# Antibody Fv contacts on a plant knottin-like protein

An arginine in a target loop stood out at this site, held between glutamates of the antibody's VH domain. The target was a knottin scorpion toxin-like domain-containing protein from Caryophyllales, possibly represented by a single domain. All structures and binding effects here were computed, and none was checked by experiment.

Target sequence: MKHQVKPFAAIFIMLLLTLASEARMCKRPSQKFRGLCTRDTNCVSVCATEGYANGDCHGLRRRCICSKPCP

Starting Fv: VH: EVKLHQSGAELVNPGASVKISCKAPGYTFTYNNTEWVKQRPGHGLEWIGEINTDKGKTNYNEKFKDKATFTADTSSNTAYMQLSSLTSDDSAVYYCAKLANLYWGQGTTVTVSS VL: DIELTQSPSSMYASLGERVTITCKASQDISGNVNWFQQKPGKSPKTLIYHADLLKDGVPSRFSGSGSGQDYSLIISSLEFEDMGIYYCLQLYSRPLTFGGGTKLELK

Here is the predicted structure of the unmutated complex.
């Protein structure tokens, strides 16, 4: 099998690497959210003030986890 | 400040249906639920339910599950609420909101003739 | 359903006065409270989210506080433009529920 990739295979591999890169999410617990995270609504609002595009309630501890696409 | 834009006022006959639209500009990063709220004079505010515009998941207040139906069109950034089998109790101002984004629509007045 | 009880239901206040509006939840809601204002014939305007965070563009005379079941909206020095109805909203659990409102009028 060739690993000197043909032009189309190289393009396809580059597309897969691009999609994988764009699929990466940078996540961390909110630093400002207090209390139990039971619904995403306030979590999203608080995460926005921390520079994150989204927020989700996560885990049995119900933590607010902020997320954004990685740079 | 970006606001949600709702369709205009409706005057309708009992038993009819109406469909209210709610257009959200620029919702690429802070998608999530569009909330629907009913306000009647003297009755305060009631949450009708929500739709996640990206996934289509709906959650209805039990009081409204046989009254309201939510849909969305992601290509136009528009959420819809259809109200069916209208009665005078359905006469109200209806708001959409993106509560996570801290935005409210301007409201849509529905008047069911008697 | 979580019941939110606002107090007072209405009040008169003078320009420059400190105004406090309270919202008591029927259970612990862990700070999952928003406050908004509605003027006659206008759409709601969010002031405070998650109990005590001020929305960008809202004047700093507005603040929120509280925990557990007890929450407050505070206007440190009342201005003429602050007339209207104030509501709390819990975002802890479905169905989302609203307080009954507090009508604030100029004395």
């Amino acid at each position: 099998m060739k690993h000197q990739v043909k032009p189309f295979a190289a393009i396809f591999i580059m597309l897969l690497l691009t999609l994988a890169s764009e699929a990466r999410m940078c996540k961390r617990p909110s630093q400002k959210f207090r209390g139990l995270c039971t619904r995403d609504t306030n979590c999203v609002s608080v995460c926005a003030t921390e520079g994150y595009a989204n927020g989700d309630c996560h885990g049995l501890r119900r933590r607010c986890i902020c997320s954004k696409p990685c740079p | 400040e970006v606001k949600l834009h709702q369709s205009g006022a409706e005057l309708v006959n009992p038993g009819a249906s109406v469909k209210i639209s709610c257009k959200a500009p620029g919702y690429t990063f802070t998608y999530n639920n569009t909330e629907w709220v009913k306000q009647r004079p003297g009755h305060g505010l009631e949450w009708i339910g929500e739709i996640n515009t990206d996934k289509g998941k709906t959650n209805y207040n039990e009081k409204f599950k046989d009254k309201a139906t939510f849909t969305a069109d992601t290509s136009s950034n528009t959420a819809y609420m259809q109200l069916s089998s209208l009665t005078s109790d359905d006469s109200a101002v209806y708001y959409c909101a993106k509560l996570a984004n801290l935005y409210w629509g301007q409201g849509t007045t529905v008047t069911v003739s008697s | 359903d979580i019941e939110l009880t606002q107090s007072p239901s209405s009040m008169y206040a003078s320009l420059g006065e400190r105004v406090t509006i309270t919202c008591k939840a029927s259970q612990d809601i862990s700070g999952n409270v928003n406050w908004f204002q509605q003027k006659p014939g206008k759409s709601p305007k969010t002031l405070i989210y998650h109990a005590d965070l001020l929305k960008d563009g809202v004047p700093s005379r507005f603040s929120g506080s509280g925990s557990g079941q007890d929450y407050s909206l505070i206007i440190s020095s009342l201005e003429f433009e602050d007339m209207g109805i104030y509501y709390c909203l819990q975002l802890y659990s479905r169905p989302l529920t609203f307080g009954g409102g507090t009508k604030l009028e100029l004395k």

Binder residues carry a VH or VL prefix, and unprefixed residues belong to the target. Numbering is sequential along each chain.

At the start, that arginine, R39, formed salt bridges with VH E35 and VH E50. VL covered much of the F33 to R39 loop and shared the adjoining helix, T41 to T49, with CDR-H3. Each variant was made from the incumbent, the best design so far, and compared with it.

## CDR-L3 and CDR-H1

VL Y92F left predicted affinity about the same and was not kept. Both residues rested against T38 and hydrogen-bonded to it through their backbone, so the tyrosine hydroxyl appeared dispensable.

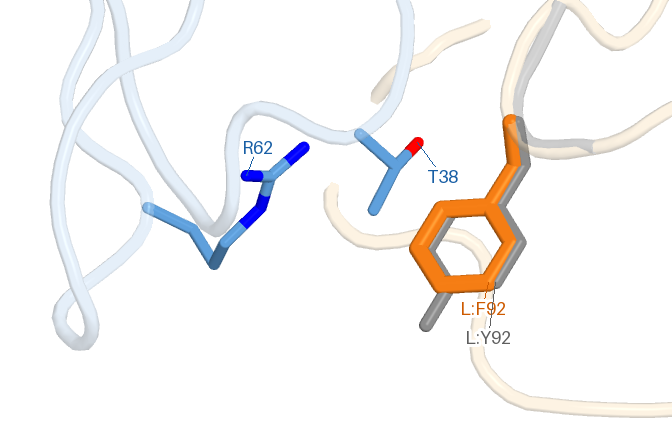
VL Y92F beside target T38 and R62, with the old side chain gray, the new one orange and target residues blue. Only one of the repeated predictions is pictured each time, with dashes for its possible hydrogen bonds; the text goes by what most predictions agree on, which may be fewer bonds.

VH F29L made no appreciable difference to predicted affinity, and the incumbent stayed. Neither side chain kept a steady contact with the target.

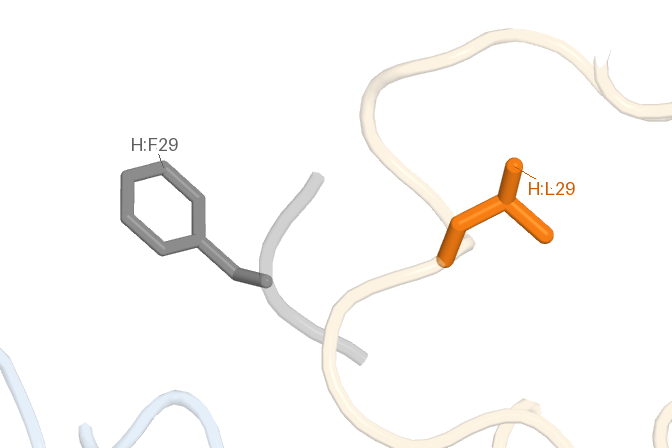
VH F29L, with the old binder laid onto the new pose and no target residue near enough to draw.

With VH N32R, predicted affinity held level. The asparagine had no lasting target contact, whereas arginine formed salt bridges with D40 and D56 and lay against V44. The cost of desolvating and ordering a flexible, charged side chain may have offset these gains, and the change was dropped.

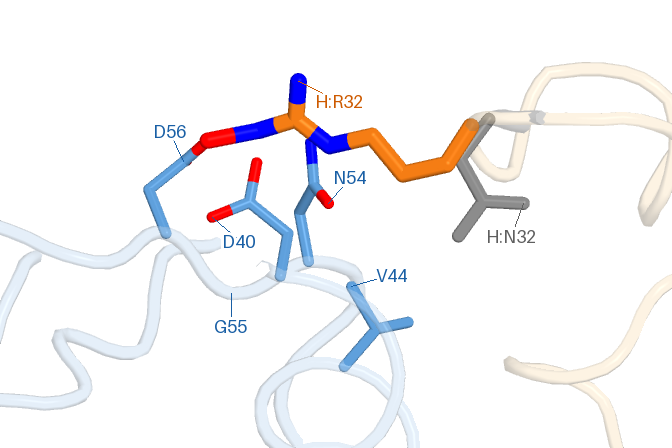
VH N32R with target D40, V44, N54, G55 and D56.

## The helix and the loop before it

VL N34D decreased predicted affinity sharply and was rejected. The asparagine had hydrogen-bonded to N42, and the variant could not be placed reliably on the target. Aspartate lacks the amide's donor group and would probably bury an unpaired charge there.

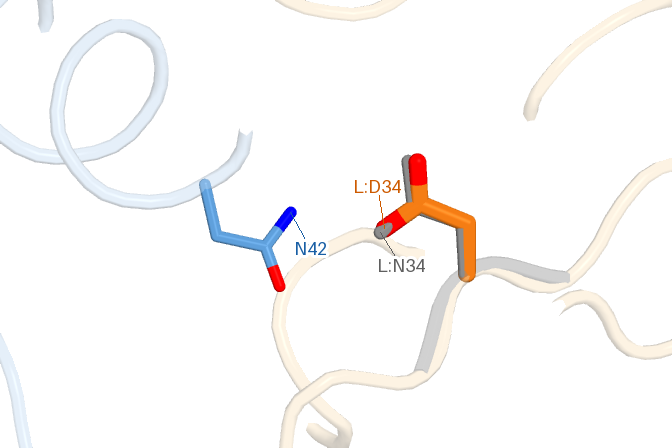
VL N34D near target N42, with the variant laid onto the earlier design's pose.

Together, VH F29H, VH A100P and VL G31R lowered predicted affinity, and none was kept. Previously, VH A100 had nestled against T41 and V44 with a backbone hydrogen bond to S45, VL G31 had grazed N42, and VH F29 had made no steady contact. No dependable binding geometry emerged. Proline, which lacks a backbone NH, may have disturbed CDR-H3, but its effect was not isolated.

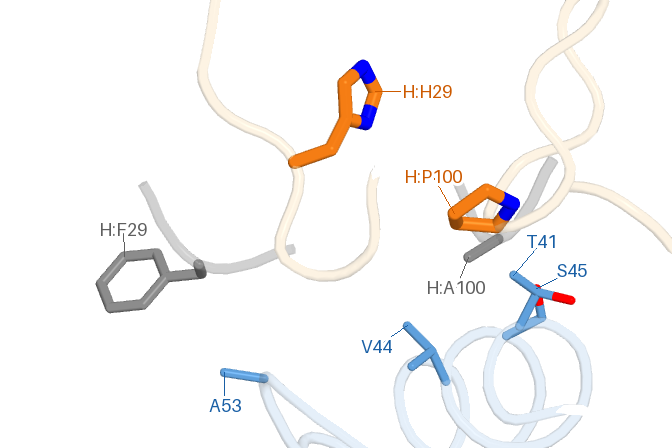
VH A100P and VH F29H with target T41, V44, S45 and A53.

Predicted affinity was essentially unchanged by VL S30P, which was set aside. Serine and proline both only brushed R34, G35 and L36. VL N32 lost its hydrogen bond to the L36 backbone, at no evident net cost.

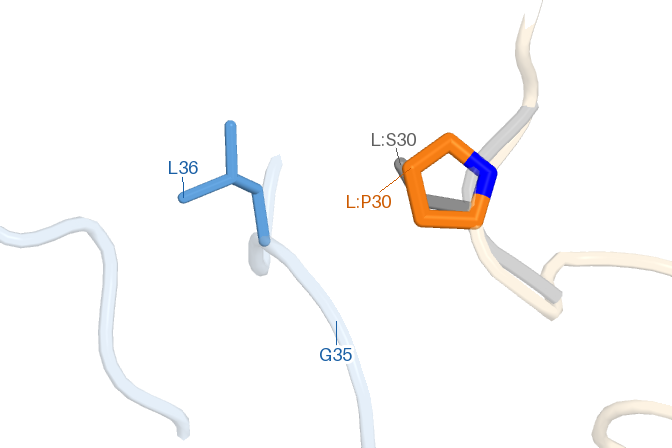
VL S30P beside target G35 and L36.

Combining VL N34D, VL Y49W and VL S93R brought a large decrease in predicted affinity, so the incumbent stood. The original residues had respectively bonded to N42, covered S45, V46 and T49, and skimmed R39. The variant's placement was uncertain. VL N34D had been damaging alone and could account for the result, leaving the other changes hard to judge.

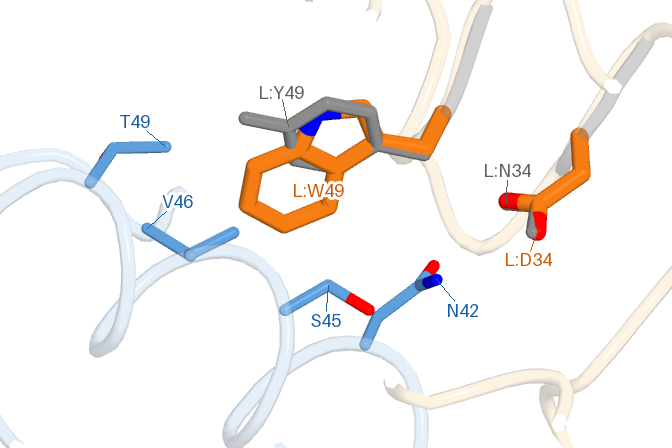
VL Y49W and VL N34D laid onto the earlier design's pose, with target N42, S45, V46 and T49.

VL G31Y increased predicted affinity, and this variant became the incumbent. Glycine had scarcely reached N42, while the tyrosine lay against R34 and G35. VL S30 also gained a hydrogen bond to the L36 backbone. A flat ring plausibly suited this loop, where a target glycine left the main chain accessible.

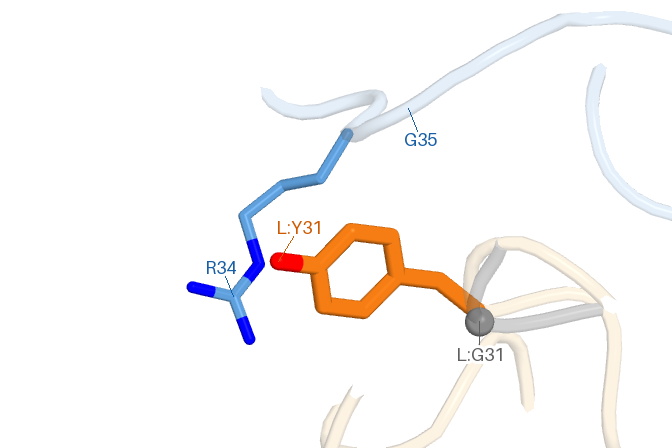
VL G31Y with target R34 and G35.

## The helix from T41 to T49

Predicted affinity fell steeply with VH L102P, VL S30T and VL L91F, and all were discarded. In the incumbent, VH L102 had lightly touched S45, VL S30 had bonded to the L36 backbone, and VL L91 had sat against T41. The new complex was too uncertain to interpret. A distorted CDR-H3 or crowding by phenylalanine was possible, but neither was established.

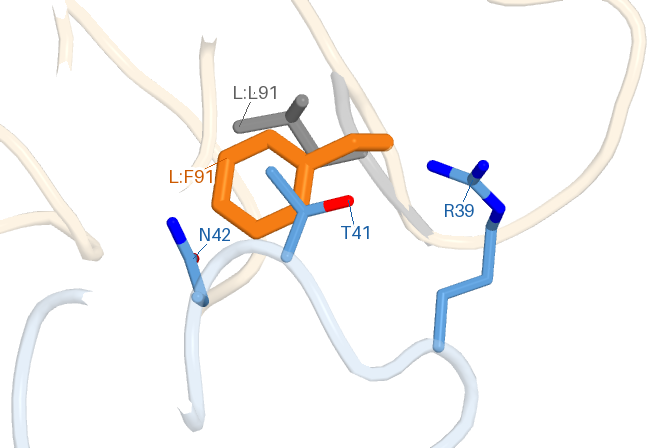
VL L91F laid onto the earlier design's pose, with target R39, T41 and N42.

The framework change VL Y49H produced a large increase in predicted affinity and was carried forward. Histidine retained the tyrosine's packing against S45 and V46 and added a hydrogen bond to S45. VH L102 settled against S45 too, while VH A100 lost its backbone bond to that serine. The smaller polar ring seemed a closer match for this part of the helix.

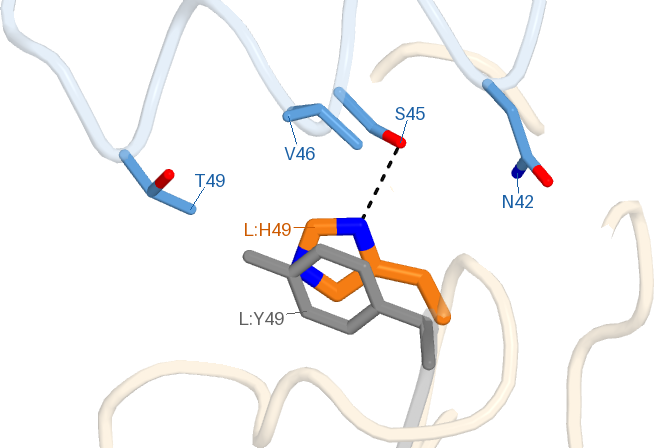
VL Y49H with target N42, S45, V46 and T49.

A variant carrying VH L99V, the reversion VL H49Y and VL L91N decreased predicted affinity and was not adopted. VH V99 met S45, where leucine had only skimmed T41, and VL N91 traded T41 packing for contact and hydrogen bonds with N42. VH E35 and VH A100 also gained interactions. However, VL Y49 reached T49 without bonding to S45, VL N34 and VL H50 lost their bonds to N42, and VH A100 left V44. Undoing the histidine probably contributed to the decrease.

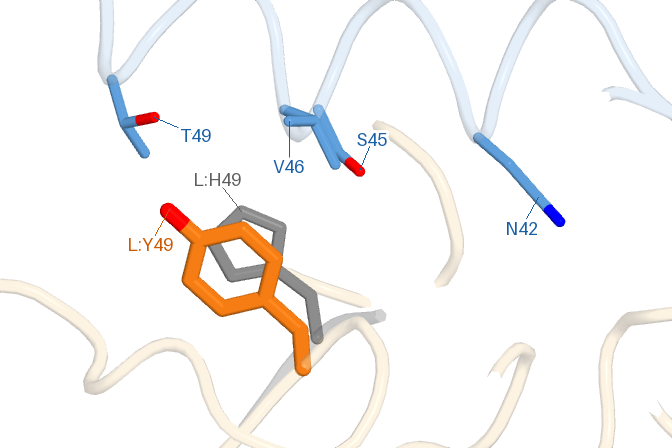
VL H49Y with target N42, S45, V46 and T49.

VH L102Q cut predicted affinity greatly, so leucine stayed. Leucine had pressed against S45, which glutamine hardly reached. VL N34 lost its bond to N42, VL H49 its packing with V46, and VL H50 its packing with N42. New links from VH E35 to R39 and VL N32 to N42 evidently did not compensate. The nonpolar leucine may have helped seat the helix between VH and VL.

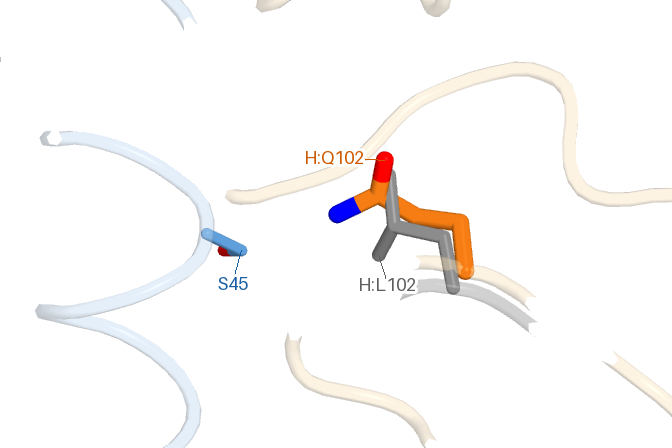
VH L102Q beside target S45.

## The R39 pocket and the CDR-H1 edge

A large decrease in predicted affinity followed VH Y31E, VL S30D and VL L91N, leaving the incumbent in place. These replaced residues that had respectively contacted D40 and V44, the L36 backbone, and T41. No reliable arrangement was found for the variant. Added negative charge near D40 or the loop backbone, and lost nonpolar packing, were possible causes that could not be separated.

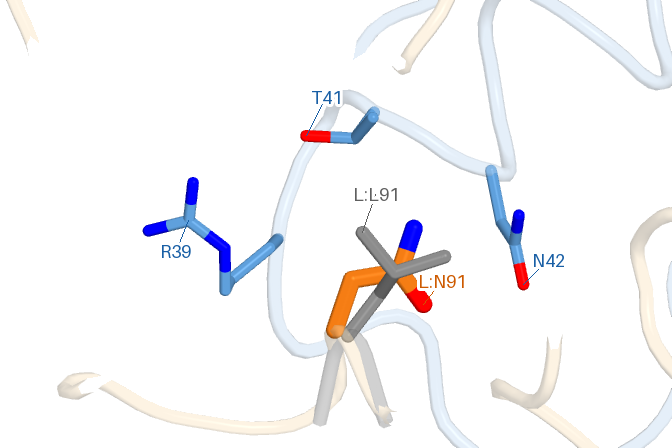
VL L91N laid onto the earlier design's pose, with target R39, T41 and N42.

VH Y31D, VL Y92F and VL R94N together raised predicted affinity, and all entered the incumbent. VL R94 had held a positive charge against R39, whereas asparagine hydrogen-bonded to it. The salt bridge from VH E35 to R39, which had lapsed since the start, returned. VL F92 preserved the T38 contacts, and VH D31 gave up packing against D40 and V44 for a faint touch on N54. Relief of charge repulsion was a plausible explanation, although VL R94N was never tested alone.

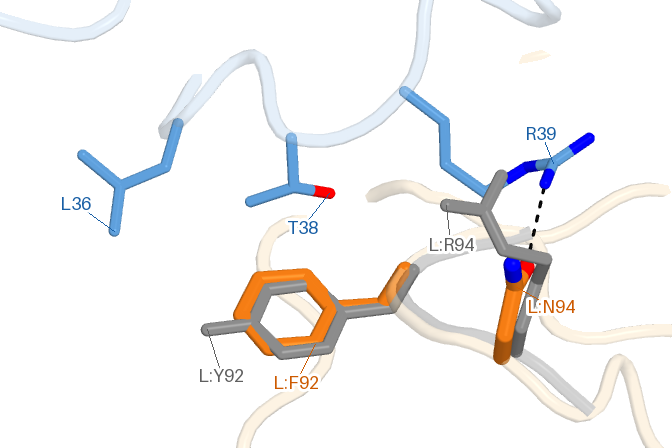
VL Y92F and VL R94N with target L36, T38 and R39.

VH T30S had little effect on predicted affinity and was not retained. Threonine had grazed A53, and serine made similarly marginal contact with V44, A53 and N54.

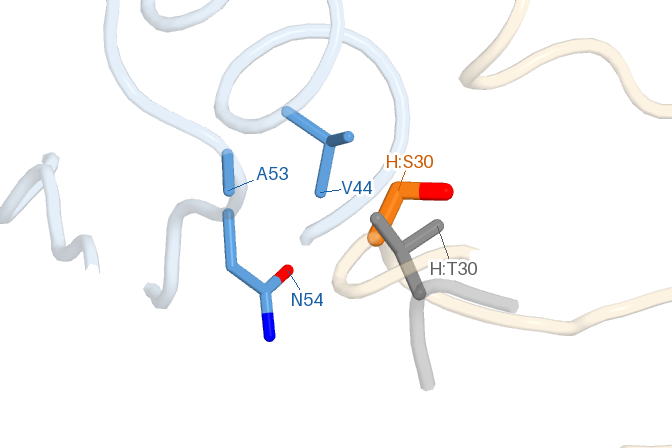
VH T30S with target V44, A53 and N54.

Predicted affinity decreased with VL L96Q, which was rejected. Leucine had lain against R39, but glutamine found no stable target partner. VH L99 and VL N32 gained helix contacts, while VH A100 left V44, VH L102 left S45, and VL N34 lost its bond to N42. Nonpolar support for the arginine apparently helped position the wider interface.

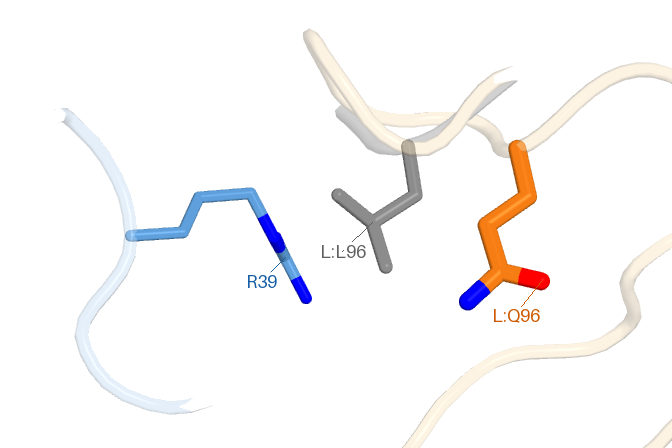
VL L96Q beside target R39.

VH D31K left predicted affinity roughly where it was, and the incumbent remained. Lysine rested against N54, which aspartate had barely reached. Tolerance of this reversal suggested that charge mattered little here in this design.

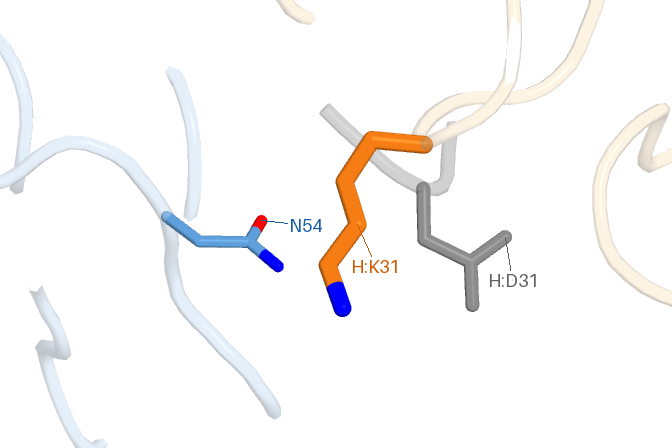
VH D31K beside target N54.

## The whole interface

The best design carried VH Y31D, VL G31Y, VL Y49H, VL Y92F and VL R94N. Its predicted affinity was far above that of the starting Fv, and its interface was modelled with confidence.

Final Fv: VH: EVKLHQSGAELVNPGASVKISCKAPGYTFTDNNTEWVKQRPGHGLEWIGEINTDKGKTNYNEKFKDKATFTADTSSNTAYMQLSSLTSDDSAVYYCAKLANLYWGQGTTVTVSS VL: DIELTQSPSSMYASLGERVTITCKASQDISYNVNWFQQKPGKSPKTLIHHADLLKDGVPSRFSGSGSGQDYSLIISSLEFEDMGIYYCLQLFSNPLTFGGGTKLELK

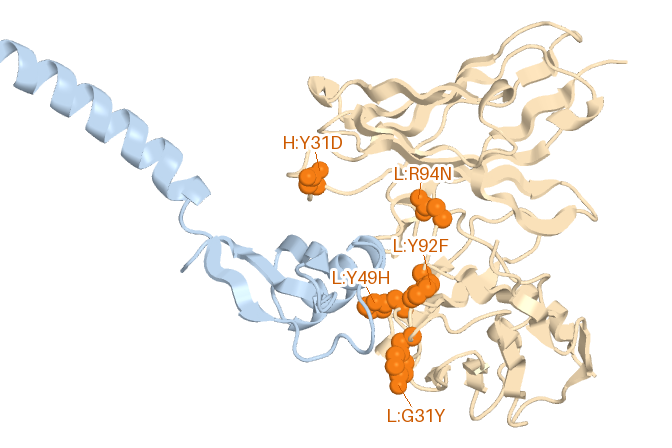
The final complex, with the target pale blue, the binder pale orange and side chains that differ from the start as orange spheres.

Along the helix, the predictions favored histidine at VL 49 against S45 and V46, with VL N34 and VL H50 hydrogen-bonding to N42. Nonpolar VH A100, VH L102, VL L53 and VL L91 supplied the surrounding packing. At the loop, they favored a tyrosine ring at VL 31 over R34 and G35, alongside VL D52 paired with R34, and accepted either tyrosine or phenylalanine at VL 92. Around R39, the preferred arrangement combined acidic VH E35 and VH E50, nonpolar VL L96 and, probably, a neutral polar residue instead of a positive one at VL 94.

The predictions argued against aspartate at VL 34 and against glutamine in place of leucine at VH 102 or VL 96. Prolines in CDR-H3 and replacements of VL L91 were also suspect, though tried only in combinations. Single changes in CDR-H1 brought no predicted benefit, even when they added salt bridges.